# Fitting an antibody to a resolvase-type protein, edit by edit

How do you cover a surface that is both oily and charged? Burying hydrophobic side chains is generally favorable, but taking water away from a charge is costly unless a partner replaces it. That is the problem posed by this site on a resolvase/invertase-type recombinase catalytic domain-containing protein from Euryarchaeota, where methionines and phenylalanines lie among arginines and glutamates.

Target sequence: MQPKNEELLKFEGIISELKRRDIVVLTHRPTRWGYVVDAVIPSEKVVILKMPDFFKFGVAMRMLQDLTTKLNGDGYQVLMMPRRKMNAEQISAFCDEISVKSPVLAA

Starting antibody Fv: VH: EVQLVESGAEVKKPGSSVKVSCKASGYIFSLASIHWVRQAPGQGLEWMGGILPDYDKTYYAQKFQGRVTITADESTSTAYMELSSLRSEDTAVYYCARVRFAGGRYLDVWGQGTTVTVSS VL: QSALTQPASVSGSLGQSVTISCTGTSSDVGGYYFVSWYQQHPGKAPNLMIYETNRPSGVSNRFSGSKSGNTASLTISGLQAEDEADYYCSSSKSLFELVFGGGTKLTVL

Here is the predicted structure of the unmutated complex.
Amino acid sequence: MQPKNEELLKFEGIISELKRRDIVVLTHRPTRWGYVVDAVIPSEKVVILKMPDFFKFGVAMRMLQDLTTKLNGDGYQVLMMPRRKMNAEQISAFCDEISVKSPVLAA
Amino acid sequence: EVQLVESGAEVKKPGSSVKVSCKASGYIFSLASIHWVRQAPGQGLEWMGGILPDYDKTYYAQKFQGRVTITADESTSTAYMELSSLRSEDTAVYYCARVRFAGGRYLDVWGQGTTVTVSS
Amino acid sequence: QSALTQPASVSGSLGQSVTISCTGTSSDVGGYYFVSWYQQHPGKAPNLMIYETNRPSGVSNRFSGSKSGNTASLTISGLQAEDEADYYCSSSKSLFELVFGGGTKLTVL
Repeated sequence: MQPKNEELLKFEGIISELKRRDIVVLTHRPTRWGYVVDAVIPSEKVVILKMPDFFKFGVAMRMLQDLTTKLNGDGYQVLMMPRRKMNAEQISAFCDEISVKSPVLAA
Repeated sequence: EVQLVESGAEVKKPGSSVKVSCKASGYIFSLASIHWVRQAPGQGLEWMGGILPDYDKTYYAQKFQGRVTITADESTSTAYMELSSLRSEDTAVYYCARVRFAGGRYLDVWGQGTTVTVSS
Repeated sequence: QSALTQPASVSGSLGQSVTISCTGTSSDVGGYYFVSWYQQHPGKAPNLMIYETNRPSGVSNRFSGSKSGNTASLTISGLQAEDEADYYCSSSKSLFELVFGGGTKLTVL
């Protein structure tokens, strides 16, 4: 049982892919409301949040709604990181959702 | 190519139920949410609810709470919307549509629509 | 009834530009954010044209989105006959919940 470790691998993959696309990514950023967000992509006005394992608990959902509302108020779109394992194609697809700019491809 | 293919047209009596299917292909089904949007004749689009299979979560518009049930079957990559206690005003085209990732806010792929006619 | 207000119809001549507005109330979202635009031809499913100010792959660069205050705008330049359709804006009400505007019929003269 290691769902946290799998999620960390996805997160690092997403961050690495965004950096390969020459996109500035800020990680583990505190907000003025006391929340810490997992990643910020200022050029695209996007925040990525990791969903906790207890997502279905009401308290966690209310906190996510509150944070999302506040981030939306600052002009940020919020994307939740998928819980499932992602291969390189799926990581690339997630990053496409964040940015319309073409990466320099290793083709 | 990403596609959403809906089940065929339905003719229903008032008081009955209808269940529309939406078969997804071309992407990893559990990584996106599926939403249901209806359009009565000559009217605009109306969001009914959605499902996020990765999180096993459903959300319903308050107007439909208690009458609509949205489910998904990951093994067949199919979402379902069931509307009960049908009335004539439920006559509409029912669309399924995808939001690519949880927290996304736009419907990038749409099904072809399922016409449901409710008449006596 | 919609929390997003669109004009019922707009018109423009071939080759001209037209702008369709979508106005939310400040109370709905603490501000109006993350609008998407959909084009719908008669008898067809809607298609995503714009999300926020971005254009999906395959959508003509004649379509652009902008916003100012509580109003988002879809601008269509170089109007062509096939642009005649219904246009809907949509926004998030909260996490995972959507709302649509009432729709705008575009007539190309």

Every structure and outcome here reflects a model's prediction rather than a laboratory measurement. Binder residues carry HC (heavy chain) or LC (light chain), and numbering runs sequentially along each chain.

At the start, CDR-H2 meets a loop region of the target: HC D54 pairs with target R84, and HC Y55 rests against target M51, F55 and R83. In CDR-H3, HC R100 and HC F101 face the helix bearing target F94 and E97. A script makes each variant from the running best, initially this design.

## HC L31F, HC D54F and LC Y33H

What do phenylalanines in CDR-H1 and CDR-H2 do alongside a histidine in CDR-L1? Computed binding holds about level, and the edits are dropped.

HC 31 moves from target P82 to A93 and F94. HC 54 trades its salt bridge to target R84 and hydrogen bond to the R83 backbone for packing on P82 and R84. LC H33 only grazes target T69. New packing may offset the lost polar bonds.

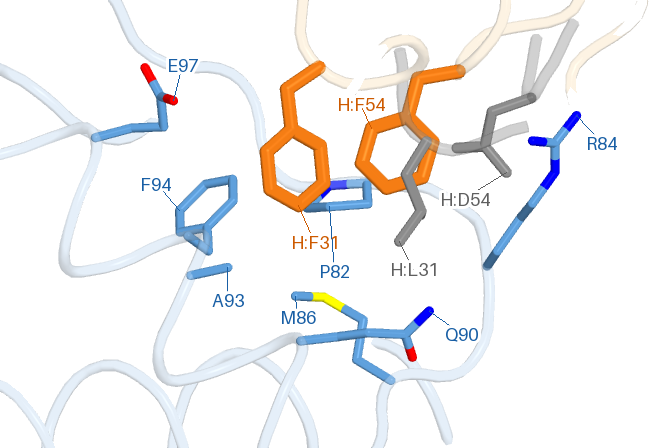
HC D54F and HC L31F near target P82, R84, A93 and F94, with old side chains gray, new ones orange and target residues blue. These views use one predicted model apiece and draw its polar contacts as dashes; some don't hold up in repeat predictions, and the text doesn't count them.

## HC Y55L, HC R100M and HC F101L

Can aliphatic side chains replace two rings and a charge in CDR-H2 and CDR-H3? The combination is predicted to destabilize the complex.

No reliable pose emerges. The edits remove the tyrosine that hydrogen-bonds to the target M81 backbone, the salt bridge to target E97 and the ring against target F94. Any of these losses could matter.

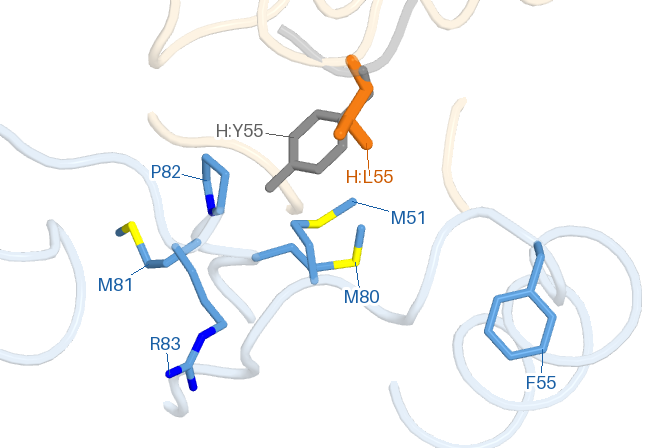
HC Y55L beside target M51, F55, M81 and R83.

## HC R100M

What about changing only the CDR-H3 arginine? Computed binding goes down.

Methionine is long and flexible like arginine, but cannot form a salt bridge with target E97. Although the variant's placement is uncertain, this single edit suggests that the charge pair helps anchor the loop.

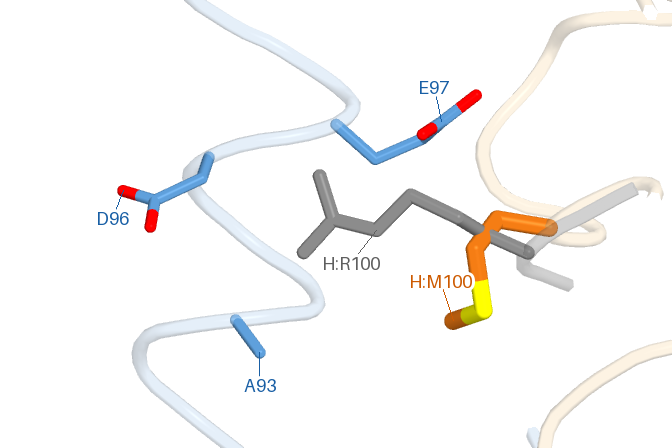
HC R100M with target A93, D96 and E97.

## HC D54K, HC R100S and LC Y33N

How does a CDR-H2 charge reversal fare with smaller polar residues in CDR-H3 and CDR-L1? Computed binding falls sharply.

The model cannot settle on a pose. Serine gives up the pairing with target E97, while lysine puts a positive charge where aspartate faced target R83 and R84. Repulsion plausibly compounds the loss. LC Y33 has no stable contact to lose.

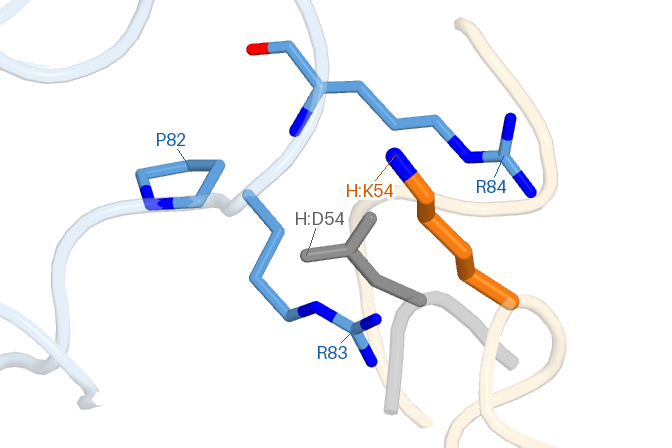
HC D54K with target P82, R83 and R84.

## HC R100I, HC F101K and HC G104F

What if CDR-H3's positive charge moves along one position and a glycine becomes phenylalanine? These edits are predicted to destabilize the complex.

The new contacts are unresolved. Lysine apparently does not make up for the arginine at target E97 here, and it replaces a ring that lay against target F94. The added phenylalanine brings bulk where glycine only brushed target V78.

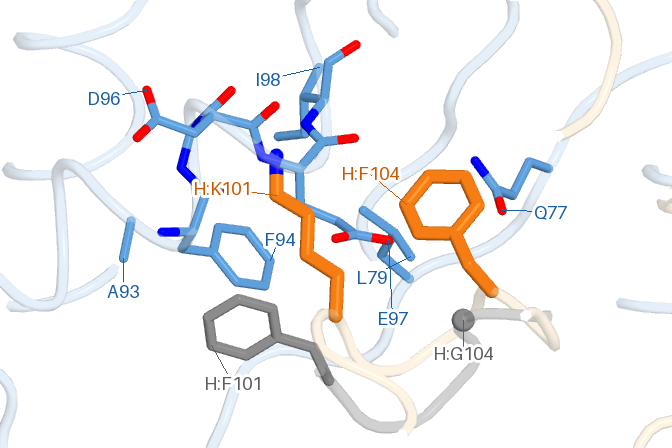
HC F101K and HC G104F near target Q77, L79, F94 and E97.

## HC Y55K, HC G103W and LC S94N

What follows from lysine in CDR-H2, tryptophan in CDR-H3 and asparagine in CDR-L3? Computed binding goes down.

Without a dependable pose, explanations are tentative. Lysine seems a poor substitute for a ring against oily target M51 and F55, and tryptophan may crowd target V78 and M80, which glycine skimmed. The original LC S94 hardly reaches target Q65.

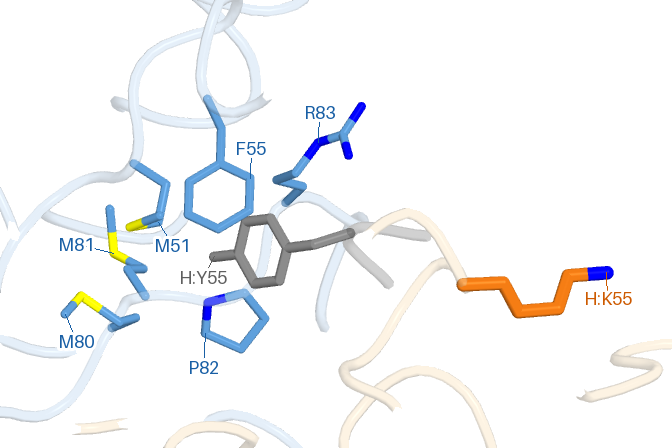
HC Y55K among target M51, F55, M81 and R83.

## LC F34I

Does it matter whether this CDR-L1 residue is aromatic? Computed binding is essentially unchanged, so the start remains the running best.

Isoleucine leans on target N72 as phenylalanine did, while the pose shifts and LC Y32 reaches target G73. The ring appears dispensable for this contact.

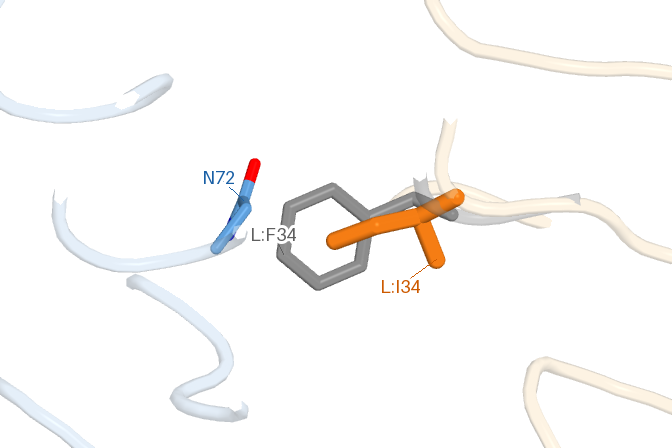
LC F34I next to target N72.

## HC S30T, HC F101L and HC A102G

What happens when CDR-H1 gains a methyl group and two CDR-H3 residues shrink? The set is predicted to destabilize the complex.

Originally, HC F101 covers target F94 and E97, HC A102 meets target M80, and HC S30 grazes target R84. The variant cannot be placed with confidence. Less hydrophobic surface and a floppier loop could be responsible, but no edit is isolated.

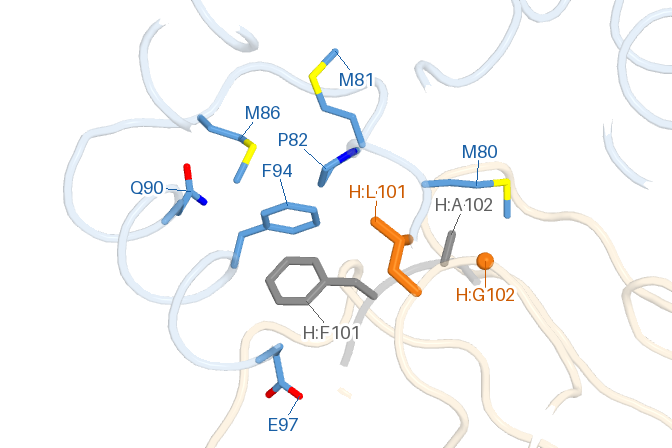
HC F101L and HC A102G near target M80, F94 and E97.

## LC L95W

How does the site respond to a large ring in CDR-L3? Computed binding stays about the same, and leucine is retained.

Tryptophan keeps the contact with target M80 and adds M61 and L64, but loses the packing and backbone hydrogen bond with target Q65. Elsewhere, HC Y106 meets target Q77. This looks like an even trade.

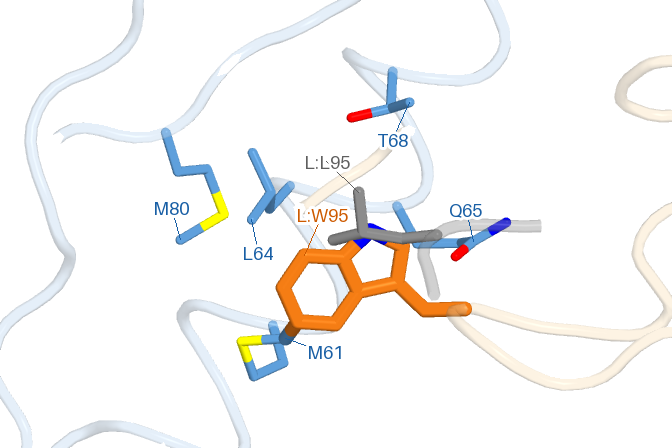
LC L95W among target M61, L64, Q65 and M80.

## HC L31Y, HC A102T and LC S94T

What do larger, hydroxyl-bearing residues do in CDR-H1, CDR-H3 and CDR-L3? They leave computed binding about level and are not kept.

Each keeps its predecessor's partner: HC Y31 on target P82, HC T102 on target M80, and LC T94 faintly on target Q65. None gains a hydrogen bond to the target, which may explain the indifference.

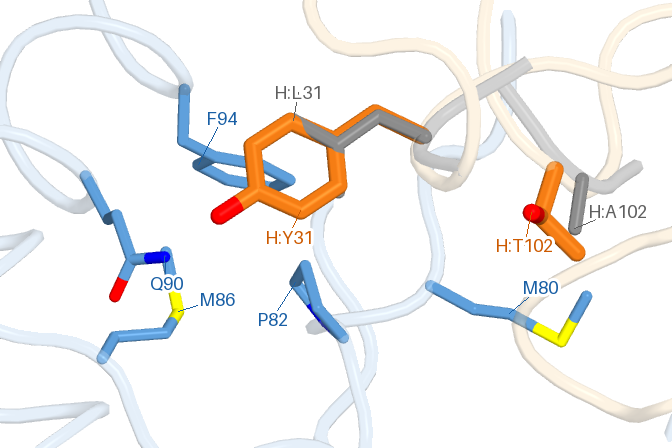
HC L31Y and HC A102T near target M80, P82 and F94.

## HC K57L, HC F101L and HC G104R

What comes of leucines in CDR-H2 and CDR-H3, plus arginine in place of a CDR-H3 glycine? Together they are predicted to stabilize the complex greatly, and this variant becomes the running best.

HC L57 reaches target F55, where lysine had no lasting contact. HC L101 holds target F94 and E97 and adds L79 and I98. HC R104, replacing a glycine that grazed target V78, lies along target L79 and hydrogen-bonds to Q77 and the I98 backbone. The pose shifts, giving CDR-H2 new hydrogen bonds to target R84 and K56.

Leucine plausibly suits these oily patches, while arginine offers both a nonpolar stem and a polar tip. No single edit earns the credit, and HC F101L also appears in two variants that lose ground.

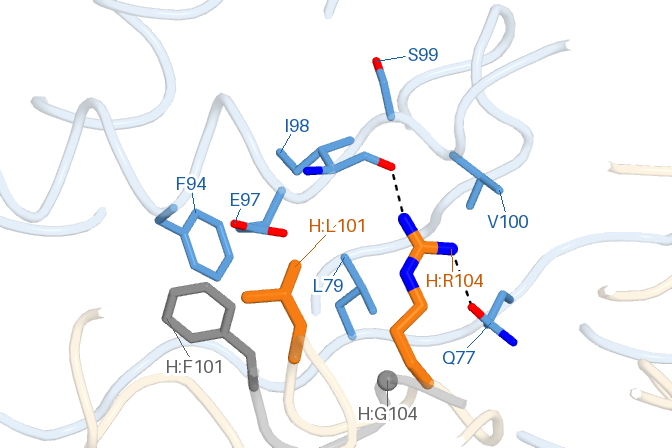
HC F101L and HC G104R with target Q77, L79, F94, E97 and I98.

## HC A102G

Does one CDR-H3 methyl group matter in the new running best? Computed binding hardly moves, and alanine stays.

Alanine touches target M80 and shares a backbone hydrogen bond with it, whereas glycine merely skims target L79, F94 and E97. HC D54 loses its salt bridge to target R84 as HC S30 gains a hydrogen bond there. The contacts do not clearly explain why the losses cost so little.

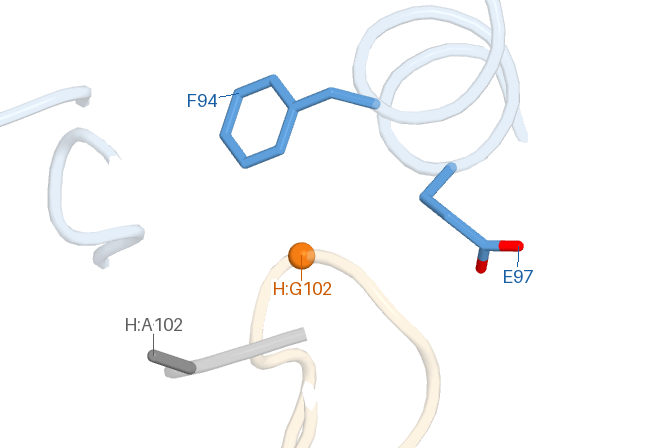
HC A102G with target F94 and E97.

## HC Y106R

What if a CDR-H3 tyrosine becomes arginine? Computed binding goes up, making this the running best.

Tyrosine rested on target V100, yet arginine finds no steady partner. The pose shifts, and HC I28, HC S30 and HC L31 gather around target R84, which loses its salt bridge with HC D54. The benefit may be indirect, since the new residue's contacts cannot explain it.

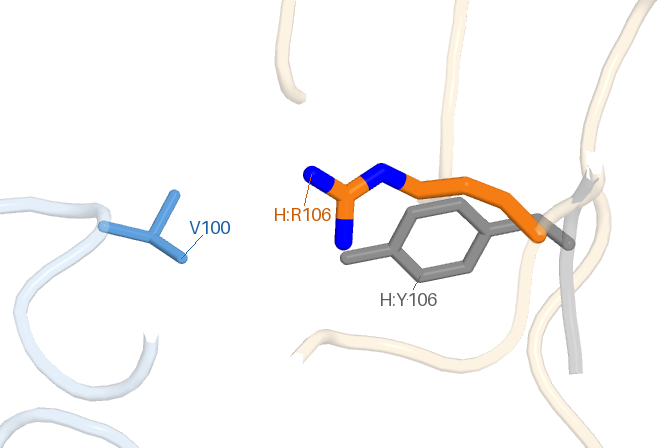
HC Y106R with target V100.

## LC V29G

What does removing a CDR-L1 side chain do? Computed binding is little changed, so valine remains.

Neither residue engages the target consistently. LC Y33 picks up target G73 and LC F96 picks up target M80, with no evident predicted benefit.

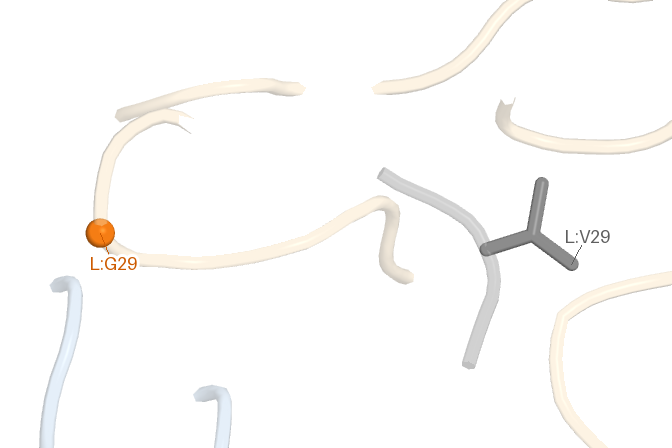
LC V29G, with no target residue close enough to draw.

## HC R100M, LC K93A and LC S94G

How does the CDR-H3 methionine fare in this pose, with two CDR-L3 side chains trimmed? The edits are predicted to destabilize the complex and are discarded.

Methionine loses both the packing and the salt bridge with target E97, and HC A102 loses touch with that glutamate too. LC 93 has no steady contact either way, while LC 94 stays marginal near target T68. Given the earlier result for HC R100M alone, the missing arginine is the likeliest cause.

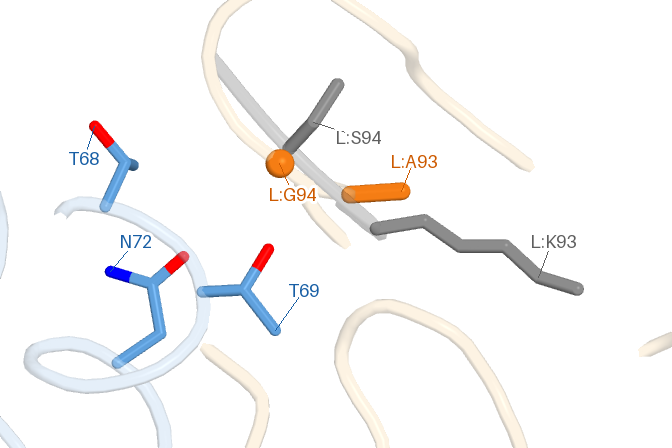
LC S94G and LC K93A near target T68, T69 and N72.

## The design with HC K57L, F101L, G104R and Y106R

The overall best carries these four HC edits and an unchanged LC. Its computed binding is far above the start's, though the predicted interface is only moderately confident.

Final sequence: VH: EVQLVESGAEVKKPGSSVKVSCKASGYIFSLASIHWVRQAPGQGLEWMGGILPDYDLTYYAQKFQGRVTITADESTSTAYMELSSLRSEDTAVYYCARVRLAGRRRLDVWGQGTTVTVSS VL: QSALTQPASVSGSLGQSVTISCTGTSSDVGGYYFVSWYQQHPGKAPNLMIYETNRPSGVSNRFSGSKSGNTASLTISGLQAEDEADYYCSSSKSLFELVFGGGTKLTVL

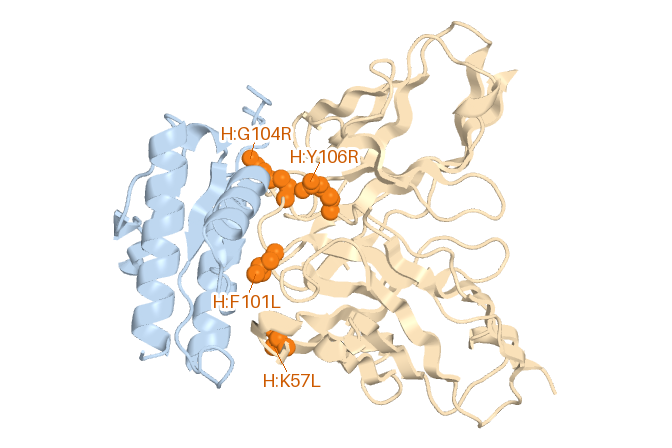
The whole final complex, with the target pale blue, the binder pale orange and side chains that differ from the start as orange spheres.

## What this target wants

The predictions most clearly favor arginine at HC 100, paired with target E97. Every variant that replaces it lowers computed binding.

As a group, they favor leucines at HC 57 and HC 101 with arginine at HC 104. In the final pose, HC L57 covers target F55, K56 and M61, HC L101 has moved to target P82, and HC R104 pairs with target E44. Arginine is also preferred to tyrosine at HC 106, apparently indirectly.

In CDR-H2, the favored design keeps HC Y55 against target M51, F55 and M80, and HC D54 bonded to the backbone of target R83 and R84. Lysine at either position looks best avoided, although that evidence comes from combined edits.

On the light chain, LC 34 meets target N72 and LC 95 meets target M80, and each tolerates another hydrophobic residue. Extra bulk at LC 95 or HC 31 brings no predicted gain in the variants tried.